The target is a STAS domain-containing protein from Betaproteobacteria, and the sequence used here may be only one domain of it. Its binding site is mostly helical, with hydrophobic side chains among polar and charged ones.

Target sequence: MPITHSINNELCTISISGEISLYTAKLTQEALLELLQSEKKINLDLSEVHEIDSAGIQLLISLKKYAYAKDIALQFHGHSQCVLDVIDLYNIAAELGDPLVLTQR

Starting binder, a 92-residue minibinder: MSKKRRKRLKKLKKLMLKIISKASDNDSDLAELKKLIDEADDPEEFEKLARFLFSMFLEILAEKDFDDESIEFNEKLDKLKEKVRELLEEEQ

Predicted complex (target, then binder):
Amino acid sequence: MPITHSINNELCTISISGEISLYTAKLTQEALLELLQSEKKINLDLSEVHEIDSAGIQLLISLKKYAYAKDIALQFHGHSQCVLDVIDLYNIAAELGDPLVLTQR
Amino acid sequence: MSKKRRKRLKKLKKLMLKIISKASDNDSDLAELKKLIDEADDPEEFEKLARFLFSMFLEILAEKDFDDESIEFNEKLDKLKEKVRELLEEEQ
């Protein structure tokens, strides 16, 4: 499960590709928390996430809670269809939906 | 609703009650949730209740580390999710 990041004009964009699931969630969390500690404004790009389960959703909610507690501006962007489907099934759009994602461009 | 679909709904209710009992420290909370589950007589009502409970459980889990207990609970949630999806897909 690859994680990449780039910084452009004070914004750190983190991209996760592949699977966010029970098998990868702890390592993914550890890597993302390190990046969140070094930056104050972060976009997490979910457009290349092709599989996610309840552990992946737990991870995303925990990141948002962590960022809030640390005054880090964390936003989720580019939700893939599989992520949107799981968010809808688990009824957590208020926590993980980005308002701009719901307005198709 | 077919007999096969009704039997599957009954099994799903039992699975949901098992998950709730592991997440709840309070018997009165379990009794209230059991009543709501028993009263959900069609798949759409059950699905709405299941989605509400999924979101509640995930919010609780998000406060915890990924330990063996959390992993086991996640596995049960994913199993319940797949069974709910199967129930809804059989609706013709």

The binder meets the site with its third and fourth helices and the loop between them. All structures here are computed, and every verdict on binding comes from prediction rather than measurement. Each design mutates the binder of the best design so far and is compared with it.

## Design 1

Mutating arginine 51 to leucine, leucine 61 to histidine and isoleucine 71 to tyrosine ranks worse, and no reliable pose emerges. Leucine cannot reproduce the salt bridge and hydrogen bond from the binder's Arg51 to the target's Asp88, although either other mutation could share responsibility.

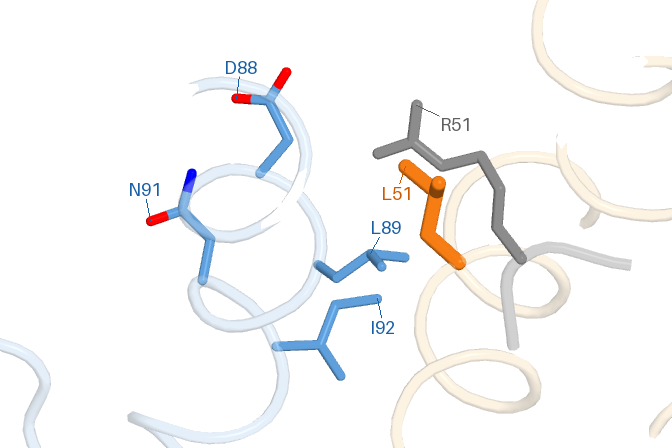
Arginine 51 to leucine near the target's Asp88 and Asn91, with the old side chain gray, the new one orange and target residues blue. These views use one predicted model apiece and draw its polar contacts as dashes; the description keeps to bonds found in a majority of the models.

## Design 2

Phenylalanine 54 to glutamine, glutamate 59 to valine and phenylalanine 66 to methionine are together expected to hurt. The binding mode becomes uncertain. Both binder rings may be missed: Phe54 lay against the target's Tyr90, and the loop's Phe66 against its Ala25, Lys26, Ala55, Gln58 and Leu59.

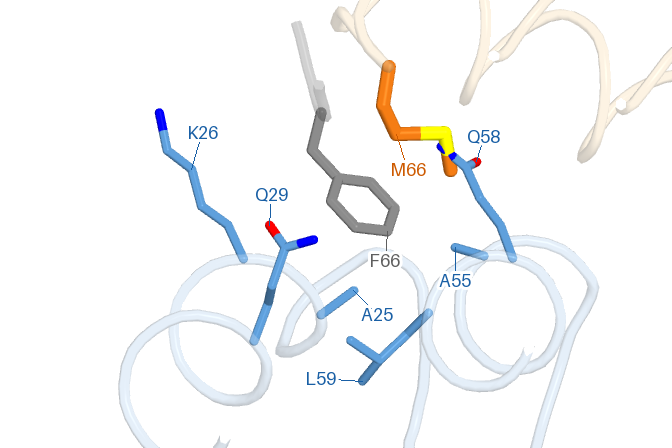
Phenylalanine 66 to methionine, overlaid on the earlier pose, near the target's Ala25, Lys26 and Leu59.

## Design 3

With arginine 51 to tyrosine, leucine 58 to serine and leucine 77 to serine, the design ranks worse. It has no dependable placement. Serine is probably too small and polar to cover the target's Ile57 and Tyr90 as the binder's Leu58 did, and the charge at position 51 also disappears.

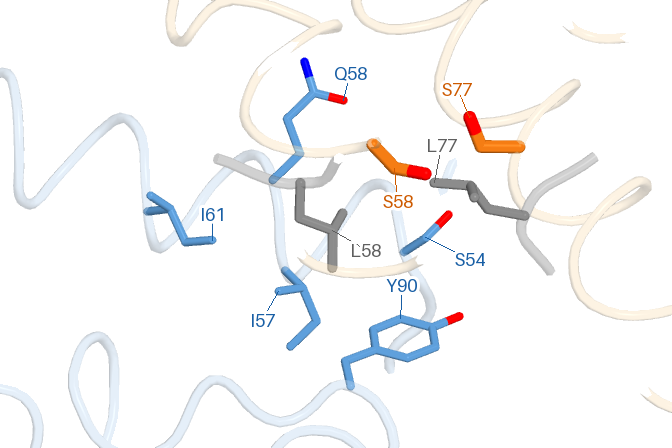
Leucines 58 and 77 to serine, overlaid on the earlier pose, near the target's Ser54, Ile57 and Tyr90.

## Design 4

Arginine 51 to lysine, phenylalanine 52 to arginine and asparagine 74 to glutamate rank worse, leaving the pose unresolved. The binder's Asn74 hydrogen-bonded to the target's Ser54 and Gln58. Its amide both donates and accepts, whereas a glutamate side chain only accepts, which may contribute.

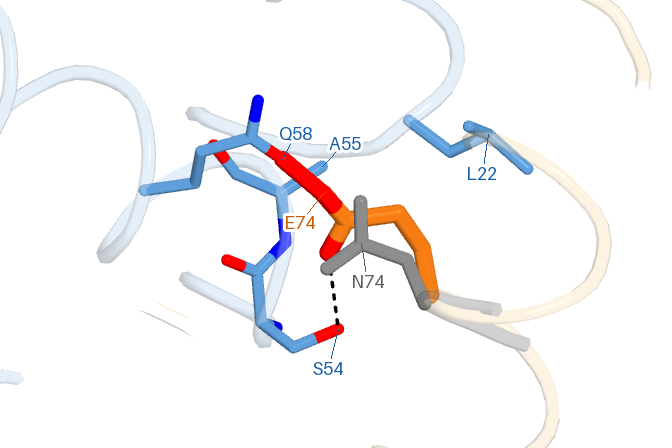
Asparagine 74 to glutamate near the target's Ser54, Ala55 and Gln58.

## Design 5

Glutamate 59 to phenylalanine, phenylalanine 66 to glutamine and asparagine 74 to lysine are expected to hurt badly. No trustworthy complex is predicted. Losing both the loop's aromatic ring and the fourth helix's hydrogen-bonding amide plausibly disturbs neighbouring anchors around the target's Ala55 and Gln58.

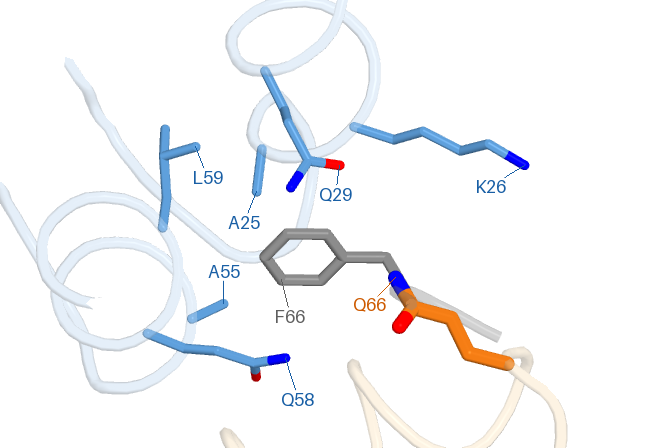
Phenylalanine 66 to glutamine, overlaid on the earlier pose, near the target's Ala25, Ala55 and Gln58.

## Design 6

Phenylalanine 54 to leucine, leucine 58 to methionine, lysine 64 to proline and phenylalanine 66 to tyrosine leave the ranking about the same. The binder's Leu54 and Met58 still cover the target's Tyr90, while its Tyr66 retains contact with the target's Ala25 and Lys26. These conservative exchanges seem tolerated even as salt bridges to the target's Asp88 and Lys65 lapse. The starting design stays.

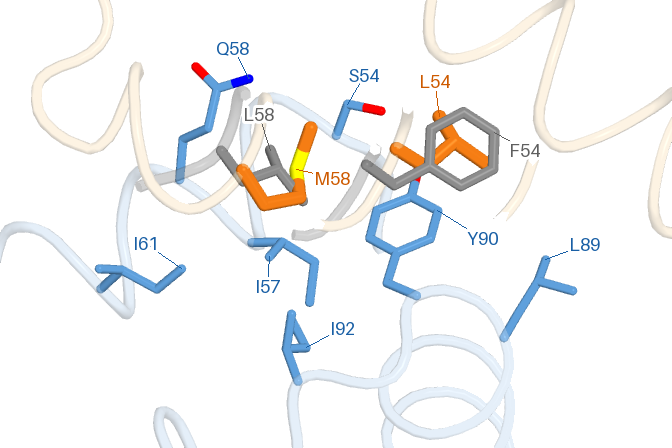
Leucine 58 to methionine and phenylalanine 54 to leucine near the target's Ile57 and Tyr90.

## Design 7

The combination of glutamate 59 to leucine, glutamate 63 to arginine and phenylalanine 66 to methionine ranks worse. Its pose is uncertain. Both glutamates paired with the target's Lys65, which arginine could repel, and the loop's ring is also gone.

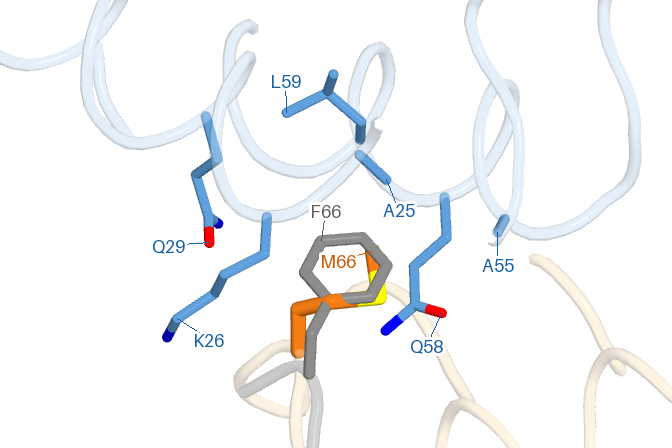
Phenylalanine 66 to methionine near the target's Ala25, Gln29 and Leu59.

## Design 8

Mutating leucine 58 to phenylalanine, alanine 62 to isoleucine and phenylalanine 66 to methionine is expected to hurt. The binder finds no convincing placement. Larger side chains may crowd the target's Ile57 and Ile61, although methionine 66 has accompanied earlier losses too. The starting design remains the best so far.

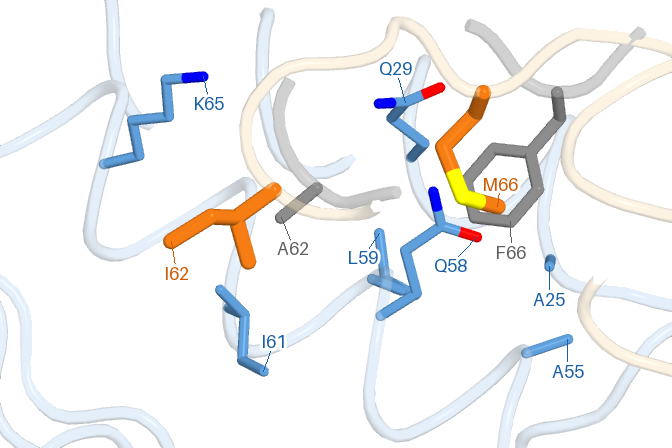
Phenylalanine 66 to methionine and alanine 62 to isoleucine near the target's Leu59 and Ile61.

## Design 9

Aspartate 38 to lysine, glutamate 59 to isoleucine and isoleucine 71 to threonine rank far better, and all are carried forward. The binder's Glu59 paired with the target's Lys65 but sat close to the like charge of its Glu95. Isoleucine removes that likely repulsion and reaches the target's Ile92. Position 38 makes no steady contact and position 71 still meets the target's Leu22, so position 59 is the likeliest contributor, though other hydrophobic residues there appeared in losing combinations.

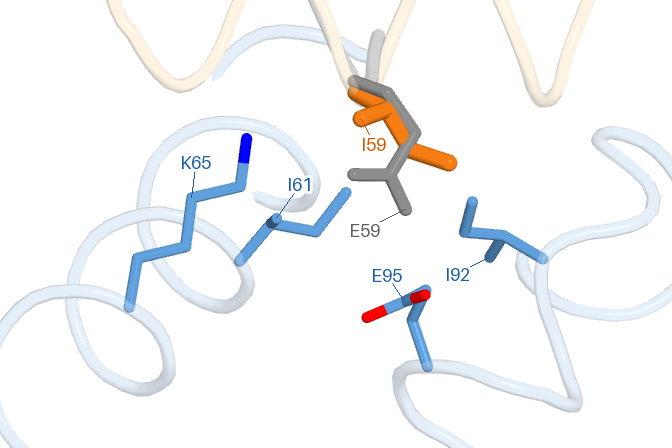
Glutamate 59 to isoleucine near the target's Lys65, Ile92 and Glu95.

## Design 10

Glutamate 72 to glutamine, glutamate 75 to isoleucine, aspartate 78 to asparagine and lysine 81 to tyrosine are expected to help, giving the new best design so far. The binder's Asp78 faced the target's negative Asp53; neutral asparagine hydrogen-bonds to it instead and keeps the bonds to Ser54. The binder's Ile75 offers the target's Leu22 a nonpolar partner, and its Tyr81 adds contact with the target's Val86. Position 72 stays off the interface.

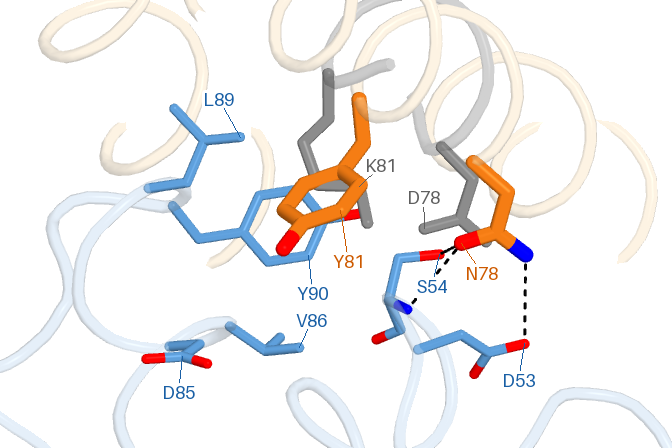
Aspartate 78 to asparagine and lysine 81 to tyrosine near the target's Asp53, Val86 and Tyr90.

## Design 11

A design with serine 55 to phenylalanine, leucine 58 to glutamine, arginine 85 to methionine and leucine 88 to isoleucine ranks far worse. It lacks a reliable pose. Glutamine puts a polar group where leucine covered the target's Ile57 and Tyr90, and phenylalanine may crowd the backbone hydrogen bond to that tyrosine.

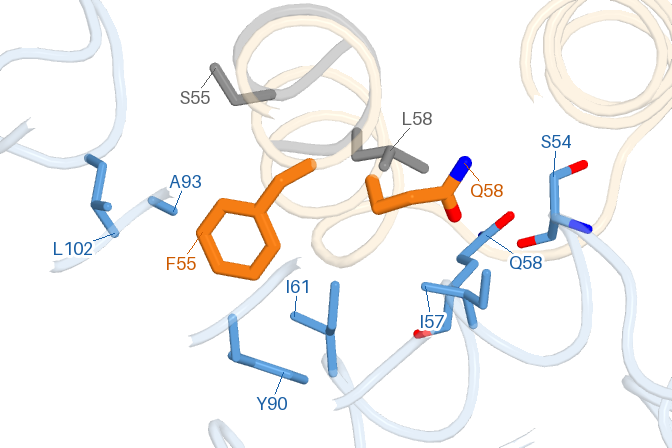
Leucine 58 to glutamine and serine 55 to phenylalanine near the target's Ile57 and Tyr90.

## Design 12

Isoleucine 59 to leucine, tyrosine 81 to lysine and leucine 88 to phenylalanine rank worse. The binder's Leu59 still reaches the target's Ile92, but its Lys81 loses the target's Val86, and its Phe88 has no steady partner. These small differences do not single out a cause.

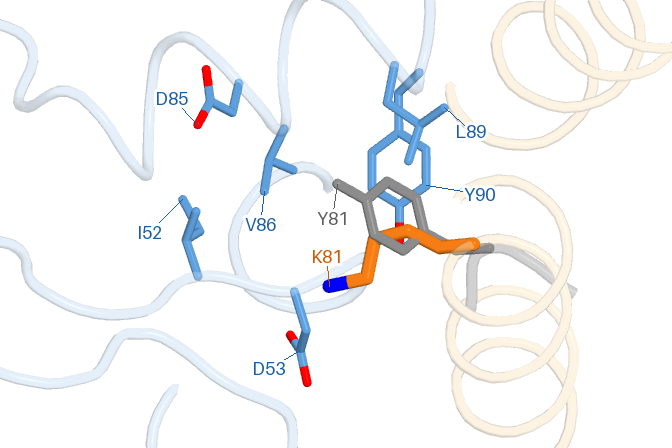
Tyrosine 81 to lysine near the target's Val86, Leu89 and Tyr90.

## Design 13

Arginine 51 to asparagine, isoleucine 59 to valine, arginine 85 to histidine and leucine 88 to asparagine are expected to hurt greatly, with no settled pose. Short, neutral asparagine is unlikely to sustain arginine's links to the target's Asp88 and Asn91, and the other mutations may weaken contact with its Ile92 and Leu89.

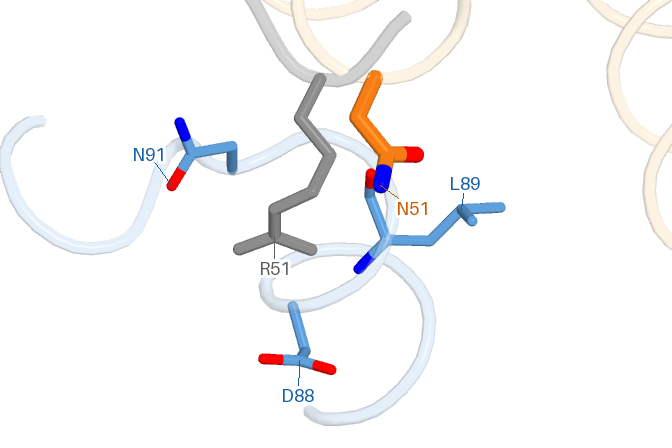
Arginine 51 to asparagine near the target's Asp88, Leu89 and Asn91.

## Design 14

Aspartate 65 to proline, threonine 71 to isoleucine and lysine 79 to glutamate make little difference to the ranking and are not kept. Either residue at position 71 meets the target's Leu22, and the other positions are peripheral. This suggests threonine contributed little to Design 9.

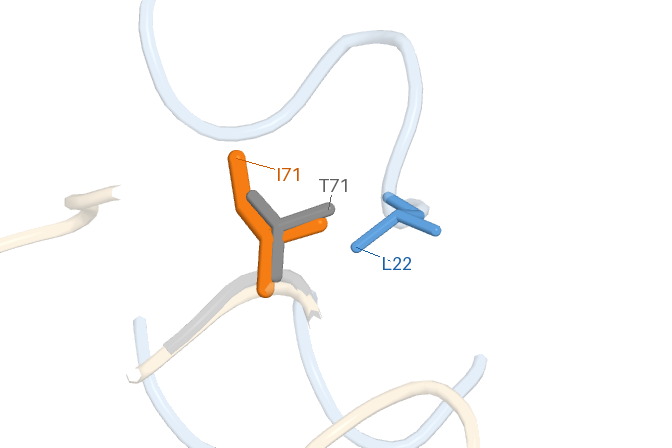
Threonine 71 to isoleucine near the target's Leu22.

## Design 15

With phenylalanine 52 to threonine, glutamate 63 to tyrosine, aspartate 65 to alanine and isoleucine 75 to tyrosine, the design ranks far worse. The salt bridge to the target's Lys65 becomes a hydrogen bond, and position 75 loses the target's Leu22. Either could matter, as could an effect of threonine on the binder's own fold.

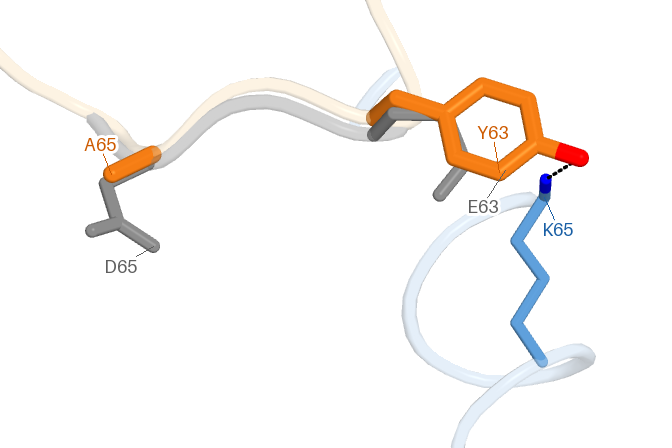
Glutamate 63 to tyrosine and aspartate 65 to alanine, shown with the target's Lys65.

## Design 16

Phenylalanine 54 to leucine, serine 55 to arginine and leucine 58 to valine rank better and are carried forward. The binder's Arg55 trades serine's backbone bond with the target's Tyr90 for one to the backbone of Asn91, and forms a salt bridge with Glu95. It also takes over contact with the target's Ile92 from the binder's Ile59. The smaller hydrophobic residues still cover Tyr90, so the new charge pairing plausibly explains the gain.

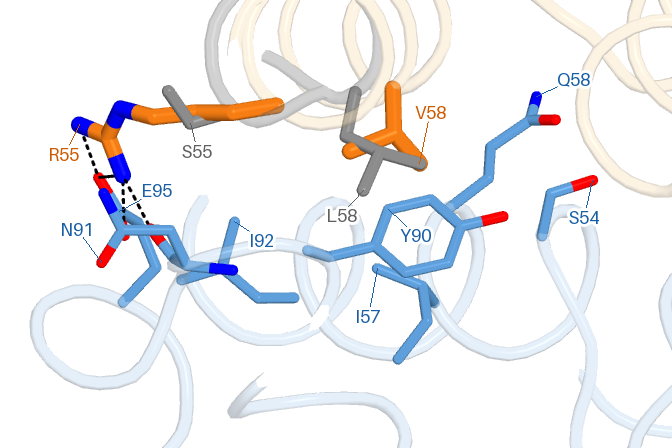
Leucine 58 to valine and serine 55 to arginine near the target's Tyr90, Ile92 and Glu95.

## Design 17

Leucine 54 to isoleucine, leucine 61 to glutamate, leucine 77 to phenylalanine and leucine 88 to glutamate are expected to hurt severely. Position 61 loses its backbone hydrogen bond to the target's Gln58, and the binder's Val58 and Phe66 lose the target's Tyr90 and Ala55, respectively. Added bulk and charge may unsettle the helices.

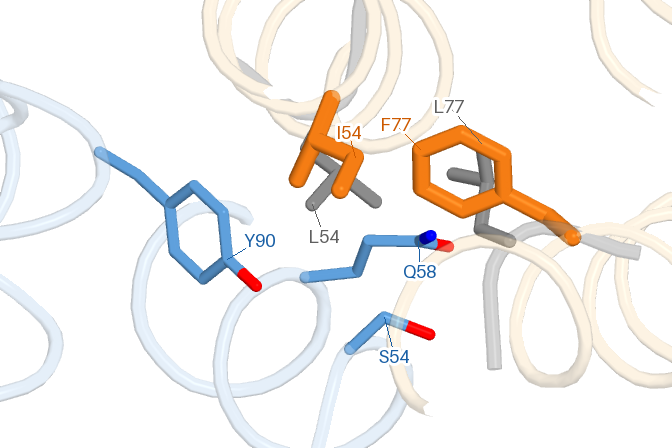
Leucine 77 to phenylalanine and leucine 54 to isoleucine near the target's Ser54 and Tyr90, with the old binder overlaid on the new pose.

## Design 18

Serine 28 to proline, tyrosine 81 to serine and leucine 88 to isoleucine rank about the same and are not adopted. The binder's Ser81 keeps the target's Tyr90 but gives up Val86 and Leu89, so a ring here appears dispensable. The other positions make little or no contact.

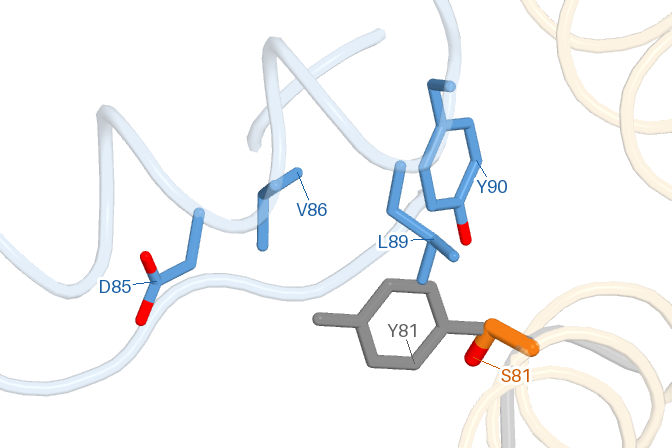
Tyrosine 81 to serine near the target's Val86, Leu89 and Tyr90.

## What the target wants from a binder

The overall best is Design 16, which includes the mutations of Designs 9 and 10. It ranks far better than the start, with a confidently predicted interface.

Final sequence: MSKKRRKRLKKLKKLMLKIISKASDNDSDLAELKKLIKEADDPEEFEKLARFLLRMFVIILAEKDFDDESTQFNIKLNKLYEKVRELLEEEQ

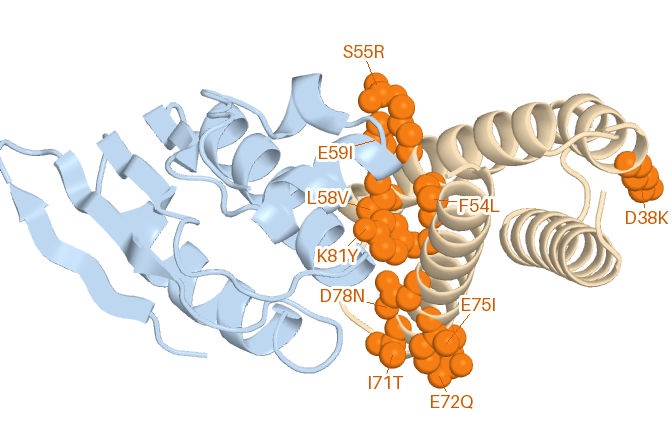
The final complex, with the target pale blue, the binder pale orange and side chains that differ from the start as orange spheres.

Because mutations came in groups, individual preferences are inferred. The predictions favor aliphatic residues at binder positions 54 and 58 over the target's Tyr90 and Ile57, an aromatic ring at 66 near its Ala25 and Leu59, and isoleucine at 75 against its Leu22. They favor asparagines at 74 and 78 for hydrogen bonds around the target's Asp53, Ser54 and Gln58. The preferred charged residues are arginine 51 by the target's Asp88, arginine 55 by its Glu95 and glutamate 63 by its Lys65, while positions 71 and 81 appear permissive.

The predictions argue against acids at binder positions 59 and 78, which face the target's own acids, against polar residues at 58, and against giving up the ring at 66 or the arginine at 51.